Researcher: The target is an RNA-binding protein from a Planctomycetota bacterium: MAGSNEISRRDGLTLAQAVKAAGLAETGGQGKFIIREGQIRVNGVPETKPGAQLKVGDRIAMDGEPEWIVTE

The starting nanobody, numbered sequentially along its chain: QVQLVETGGGLVQAGGSLRLSCAASGNNFSAYAMGWFRQAPGKQRELVAAIYRRGSTHYADSVKGRFTISRDNTKGSVYLQMNSLKPEDTAVYYCAATSEDESEGDDFYWGRGTQVTVSS

Backbone model:
């Protein structure tokens, strides 16, 4: 799904918001637990802070799932 | 702000059971996703179980079928029933809470932990 794995940053985007928007989690709380457990990588590096702010061009990955990219 | 206090840890023989409790104080307990993490000496803190606002649950593979997480929103409490305990379950167990609202950038609230020691 090239180009369809994008999440707009708009006015600001945290990792928890992105994980839920990408469908990697069903709820905000689930997403935060997934992040805290270390299952989410940002630009290839595990990020455990649910409130981490994302920038345009950041790549979000979870094993077994397609990669997502943050856009405008 | 939420404060979390764990109880129920102790020494138990392999094959035994313990029930951990976590009392939450503060506002709006039902708005939090709750869980248990554990940390063994020299290891990273790891997720054991989580329970979300609507009661759905998640378990680490190592505890599936042996541990059960539950919550009582009226008491503001979360529980971990631990059955068929193994020496590998020895760790400090931490209650954890985080907001179900993904739009907020808050991190986790943590309890002080309760020691569980499983002897062979």
């Amino acid at each position: 799904m090239a180009g369809s794995n994008e999440i707009s940053r708009r006015d600001g985007l945290t990792l928890a918001q992105a994980v839920k928007a990408a469908g990697l989690a069903e709820t905000g709380g689930q997403g935060k637990f997934i992040i805290r457990e270390g299952q989410i990588r940002v630009n290839g590096v595990p990020e455990t802070k649910p409130g981490a702010q994302l920038k345009v061009g950041d790549r979000i990955a979870m094993d077994g799932e397609p990669e997502w990219i943050v856009t405008e | 702000q939420v404060q979390l206090v764990e109880t129920g840890g102790g020494l138990v023989q392999a094959g035994g059971s313990l029930r951990l409790s976590c009392a939450a104080s503060g506002n709006n307990f039902s708005a939090y996703a709750m869980g248990w993490f554990r940390q063994a000496p020299g290891k990273q803190r790891e997720l054991v179980a989580a329970i979300y606002r609507r009661g759905s649950t998640h378990y680490a593979d190592s505890v599936k079928g042996r541990f059960t997480i539950s919550r009582d929103n009226t008491k503001g409490s979360v529980y971990l029933q631990m059955n068929s305990l193994k020496p590998e379950d020895t760790a400090v167990y931490y209650c954890a809470a985080t907001s179900e609202d993904e739009s907020e950038g808050d991190d986790f609230y943590w309890g002080r932990g309760t020691q569980v020691t499983v002897s062979s």

Modeller: The structures and all effects on binding are computed, not measured, and reflect how a structure prediction model judges the interface.

Researcher: The first trial is S56P in the binder's CDR2, where Ser56 has no steady contact with the target. Does it sacrifice binding strength?

Modeller: No, predicted strength is preserved. Proline makes no lasting contact either, so the loop seems to tolerate its rigidity without benefit. The starting design remains the reference, the best so far, on which each trial builds.

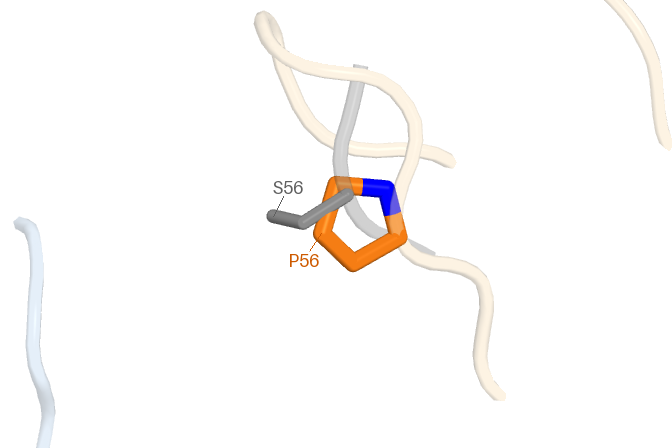
S56P, with the old side chain gray and the new one orange; target residues, blue in these close-ups, are too distant to appear. These views use one predicted model apiece and draw its polar contacts as dashes; the description keeps to bonds found in a majority of the models.

Researcher: In CDR1, Ala33 rests against the target's Gly29 and Phe33, while Met34 and Gly35 graze that phenylalanine. Could A33L, M34W and G35A together give a tighter hold?

Modeller: No, the predicted hold is far looser, and no reliable binding arrangement emerges. All three add bulk, which may crowd the target's helix or disturb the nanobody's core.

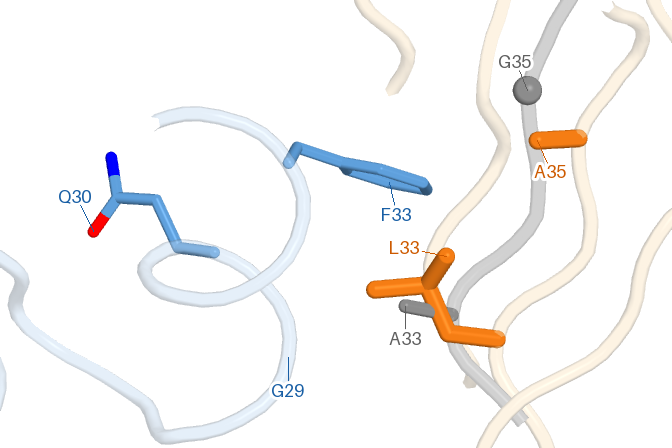
A33L and G35A beside target Gly29, Gln30 and Phe33.

Researcher: Tyr52 in CDR2 lies against target Gly29, Gln30 and Phe33. Is Y52R likely to gain or lose affinity?

Modeller: It is predicted to lose affinity. Arginine instead touches target Thr27 and forms a salt bridge with Glu26. Elsewhere, binder Ser99 and Asp107 engage target Lys32, and binder Phe108 meets target Pro50. These gains apparently fail to replace the ring's contacts with the helix.

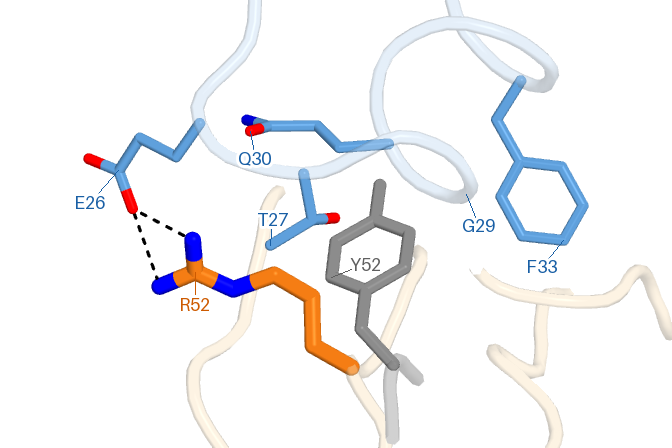
Y52R with target Glu26, Thr27, Gly29, Gln30 and Phe33.

Researcher: In CDR3, Glu102 touches target Ala16 and Gln17 and pairs with Lys20, while Asp107 skims target Arg36, Lys49 and Pro50. Which binds more tightly, the variant with E102H and D107V or the reference?

Modeller: The reference is expected to, and the variant's placement is uncertain. Removing two acids near basic target residues plausibly costs attraction, though their shares cannot be separated.

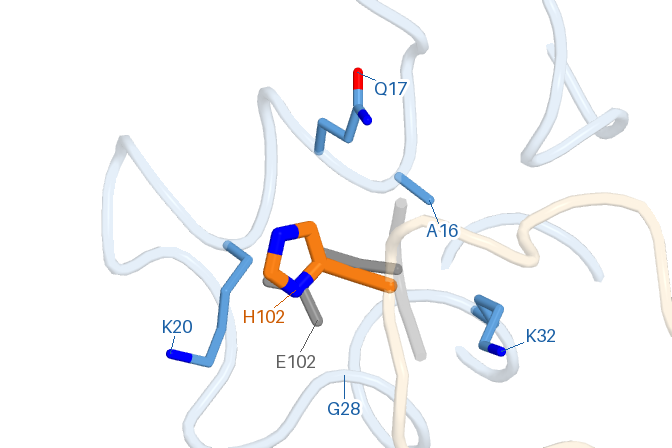
E102H near target Ala16, Gln17, Lys20, Gly28 and Lys32.

Researcher: Tyr52 covers target Gly29, Gln30 and Phe33, and Thr98 in CDR3 sits against target Lys32 and Phe33. Does combining Y52L and T98S favour binding or disfavour it?

Modeller: It strongly disfavours predicted binding, leaving no dependable model of the complex. Both side chains shrink, perhaps leaving target Phe33 poorly enclosed.

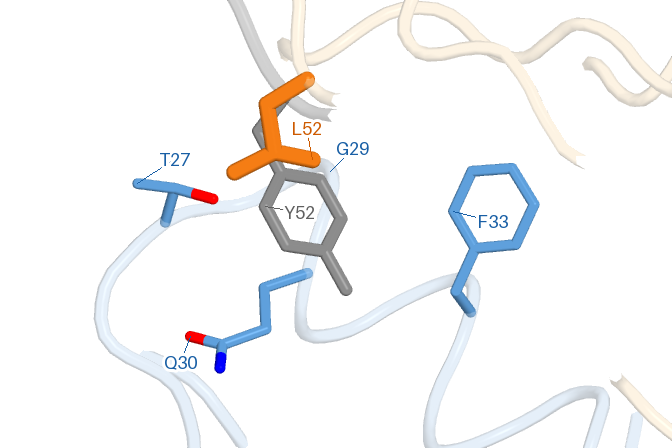
Y52L with target Thr27, Gly29, Gln30 and Phe33.

Researcher: Does T98V alone, at that same contact with target Lys32 and Phe33, sacrifice binding strength?

Modeller: No, predicted strength improves, and this becomes the reference. Valine keeps both contacts and threonine's branched shape. Swapping a hydroxyl for a methyl probably suits the aromatic ring and the hydrocarbon stem of the lysine.

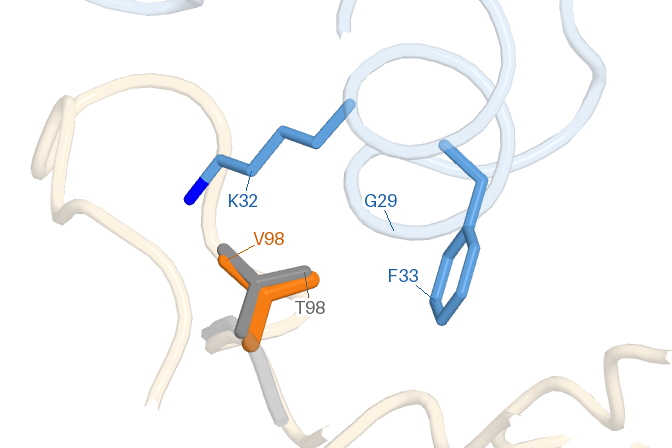
T98V beside target Gly29, Lys32 and Phe33.

Researcher: In CDR2, Tyr52 still meets target Gly29, Gln30 and Phe33, and Arg54 leans on target Thr27. Could Y52R with R54D tighten the hold?

Modeller: No, the computed hold is much looser, with no trustworthy placement. Y52R was already unfavourable alone, and the aspartate may add repulsion from target Glu26.

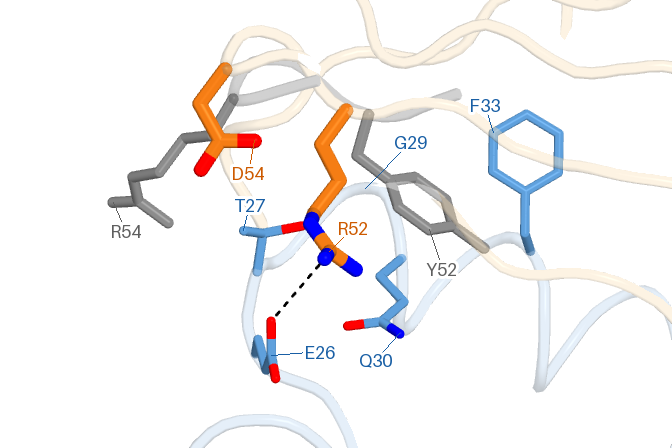
Y52R and R54D near target Glu26, Thr27, Gly29, Gln30 and Phe33.

Researcher: Ala33 contacts target Gly29 and Phe33. In CDR3, Asp101 has a backbone hydrogen bond to target Lys32, and Gly105 brushes target Lys32 and Gly51. Are A33F, D101E and G105E together likely to gain or lose affinity?

Modeller: A large loss is predicted, and the complex is poorly defined. Both trials enlarging Ala33 fare badly, suggesting limited room, but each includes other mutations. Here, losing Gly105's flexibility could also matter.

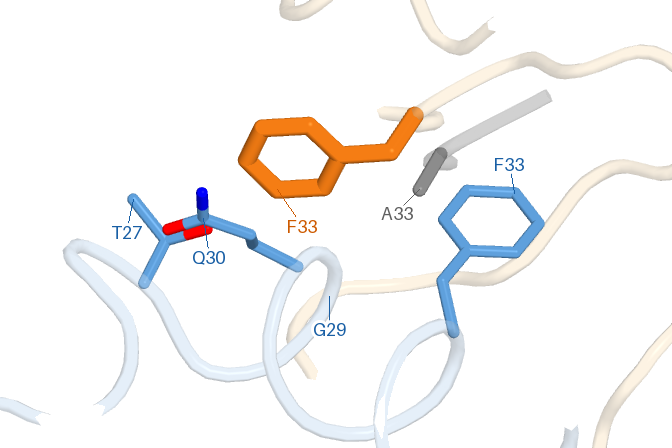
A33F with target Thr27, Gly29, Gln30 and Phe33.

Researcher: Next come Y52S and H58R in CDR2. Tyr52 lies on target Gly29, Gln30 and Phe33, while His58 only just reaches target Glu37. Does the variant or the reference bind more tightly?

Modeller: The variant is predicted to, and it becomes the reference. Ser52 touches target Thr27. Arg58 lies along target Gln30 and Ile34, hydrogen bonding to Gln30 and the Leu24 backbone, and binder Ser56 now bonds to target Glu26. Binder Ala33, Glu100 and Glu102 lose some packing. Arginine's reach may compensate for the missing ring, but neither mutation is tested alone.

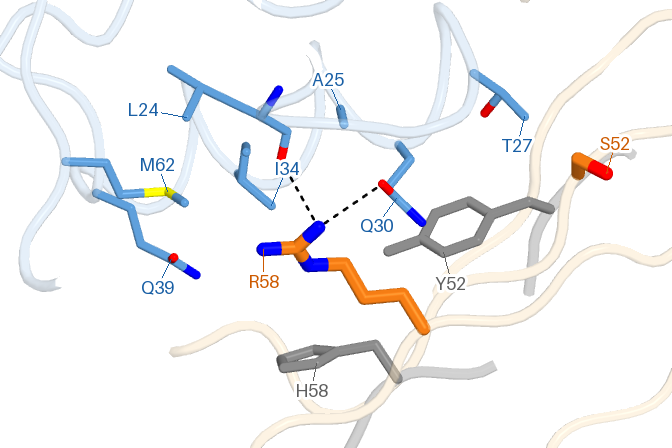
H58R and Y52S among target Leu24, Ala25, Thr27, Gln30, Ile34, Gln39 and Met62.

Researcher: Ser103 in CDR3 makes glancing contact with target Gln17. Does S103N favour binding or disfavour it?

Modeller: Neither, the prediction suggests, so the reference stays. Asparagine hydrogen bonds to that glutamine, and binder Glu102 regains packing against target Lys20. A bond at the rim may simply replace one with water.

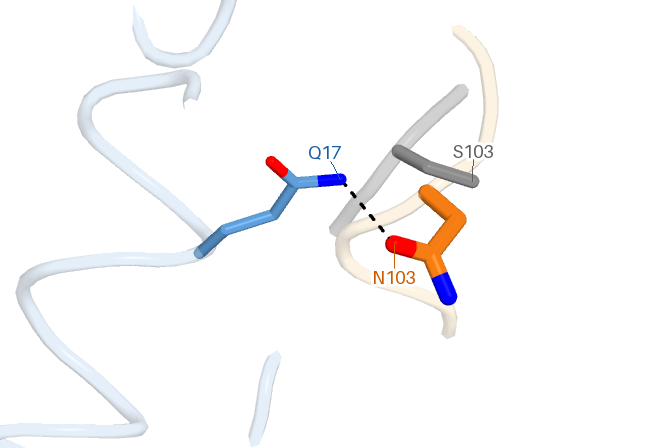
S103N beside target Gln17.

Researcher: Glu102 has a backbone hydrogen bond to target Thr14, touches Ala16 and Gln17, and forms a salt bridge with Lys20. Does E102R sacrifice binding strength?

Modeller: Yes, predicted strength is sacrificed. Arginine keeps only a faint contact with target Gln17, although binder Glu100 settles against target Gly29 again. The charge reversal probably turns attraction to target Lys20 into repulsion, consistent with the earlier loss involving histidine here.

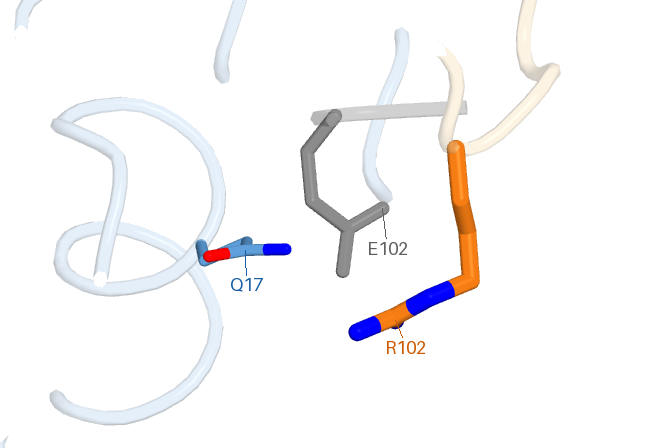
E102R near target Gln17, with the old binder laid onto the new pose.

Researcher: Arg58 bonds to target Leu24 and Gln30 and lies along Gln30 and Ile34. Asp106 in CDR3 touches target Pro50 and bonds to the Gly51 backbone. Could R58M with D106V give a tighter hold?

Modeller: No, a far looser one is modelled. Methionine keeps the packing but neither hydrogen bond, and valine only grazes target Lys32, Pro50 and Gly51. Binder Glu102 also loses its salt bridge, while Ala33 regains contact with target Phe33. Nonpolar contact seems a poor substitute for these polar anchors, though either mutation could dominate.

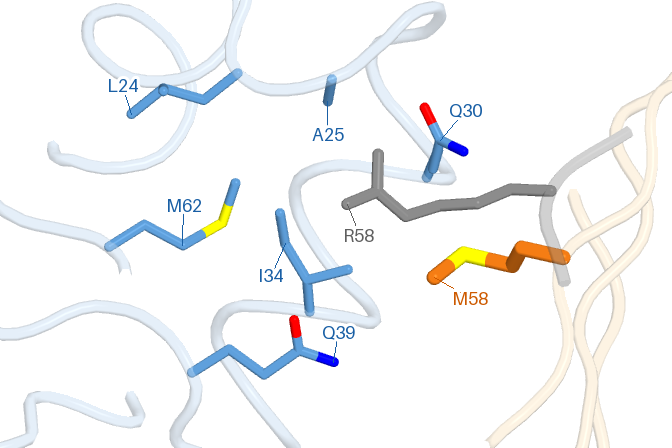
R58M among target Leu24, Ala25, Gln30, Ile34, Gln39 and Met62.

Researcher: Phe108 in CDR3 nestles among target Lys32, Phe33, Arg36 and Pro50. Is F108Y likely to gain or lose affinity?

Modeller: It is expected to lose affinity. Tyrosine keeps all those neighbours and adds a hydrogen bond to the backbone of target Lys32, so the contacts don't explain the loss. Burying the hydroxyl may cost more than the bond returns.

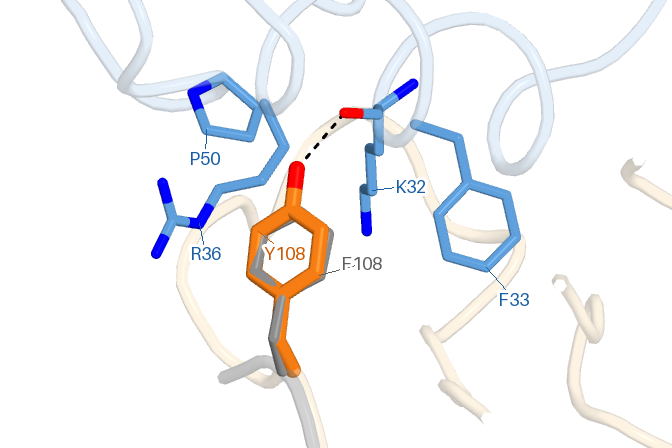
F108Y with target Lys32, Phe33, Arg36 and Pro50.

Researcher: Ser56 hydrogen bonds to target Glu26, and Glu100 in CDR3 to target Thr27 and the Gly29 backbone. With S56H and E100S, does the variant or the reference bind more tightly?

Modeller: The reference, by prediction. Histidine only brushes target Glu26 and Thr27, and Ser100 keeps just a backbone-to-backbone bond with target Gly29. The lost side-chain bonds may be responsible, since glutamate is well suited to capping the start of that helix.

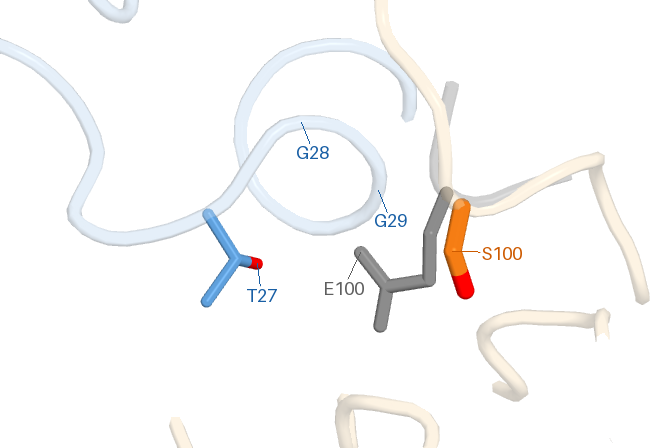
E100S beside target Thr27, Gly28 and Gly29.

Researcher: Ser56 bonds to target Glu26, Val98 sits against target Lys32 and Phe33, and Glu104 in CDR3 lightly touches that lysine. Do S56P, V98T and E104H together favour binding or disfavour it?

Modeller: They favour predicted binding, giving a new reference. Pro56 rests on target Glu26 and Thr27. Thr98 keeps valine's contacts and hydrogen bonds to target Lys32, as do binder Ser99 and the His104 backbone. Ser52 gains a bond to target Thr27, while Glu100 loses its own and Arg58 loses its bond to target Gln30.

The richer network around the lysine may explain the gain, but no single mutation can be credited. Earlier, S56P was neutral and valine beat threonine, so context may matter.

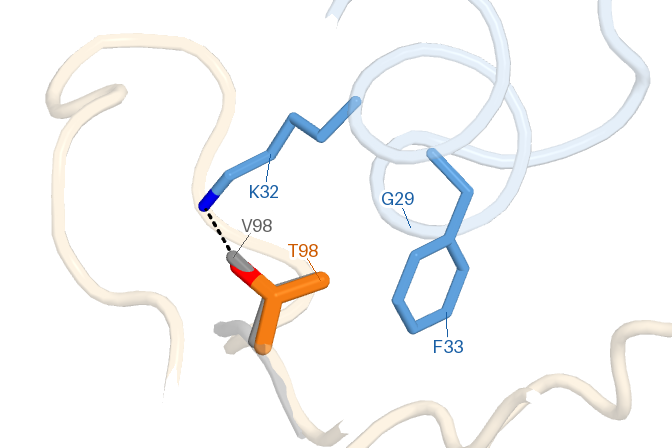
V98T beside target Gly29, Lys32 and Phe33.

Researcher: Gly35 just reaches target Phe33, and Asp101's backbone bonds to target Lys32. Does G35D with D101L sacrifice binding strength?

Modeller: Yes, predicted strength falls sharply, and no credible arrangement is found. Aspartate may bury a charge beside the aromatic ring, while leucine could reshape CDR3.

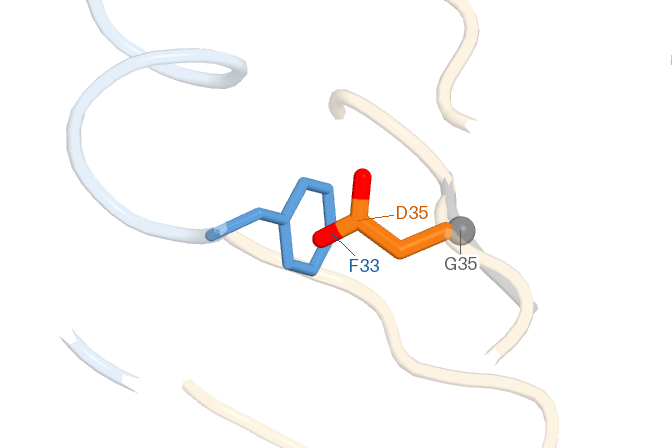
G35D near target Phe33, with the variant laid onto the earlier design's pose.

Researcher: Which design is best overall?

Modeller: The one from the S56P, V98T and E104H trial, with a confidently modelled interface and far better predicted binding than the start. It carries Y52S, S56P, H58R and E104H, with position 98 back to threonine: QVQLVETGGGLVQAGGSLRLSCAASGNNFSAYAMGWFRQAPGKQRELVAAISRRGPTRYADSVKGRFTISRDNTKGSVYLQMNSLKPEDTAVYYCAATSEDESHGDDFYWGRGTQVTVSS

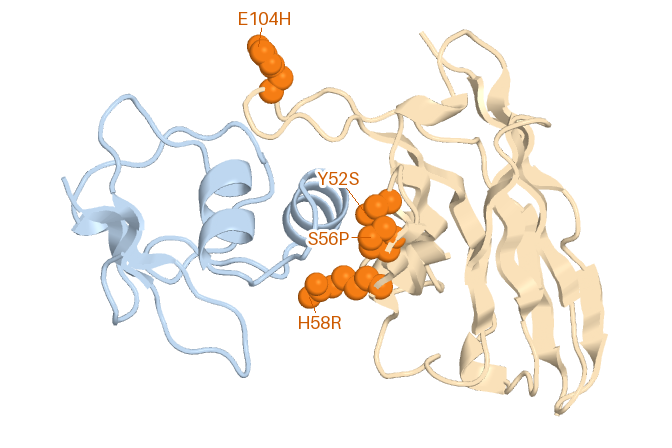
The final complex, with the target pale blue, the binder pale orange and side chains that differ from the start as orange spheres.

Researcher: What does this target want from a binder?

Modeller: The predictions favour enclosing target Phe33 with the binder's Phe37, Leu47, Ala50, Ala96 and Phe108, plus a branched threonine or valine at 98. Target Lys32 suits a ring of polar partners from CDR3, including Asp107 and several backbone groups.

Around that core, they favour binder Glu102 facing target Lys20, Glu100 by target Gly29 and Asp106 by target Gly51. In CDR2, they favour a small Ser52 paired with a long, hydrogen-bonding Arg58.

They argue against arginine at binder positions 52 or 102 and tyrosine at 108. With less certainty, because those mutations came in groups, they also discourage enlarging binder Ala33 or Gly35 and replacing polar anchors with nonpolar side chains.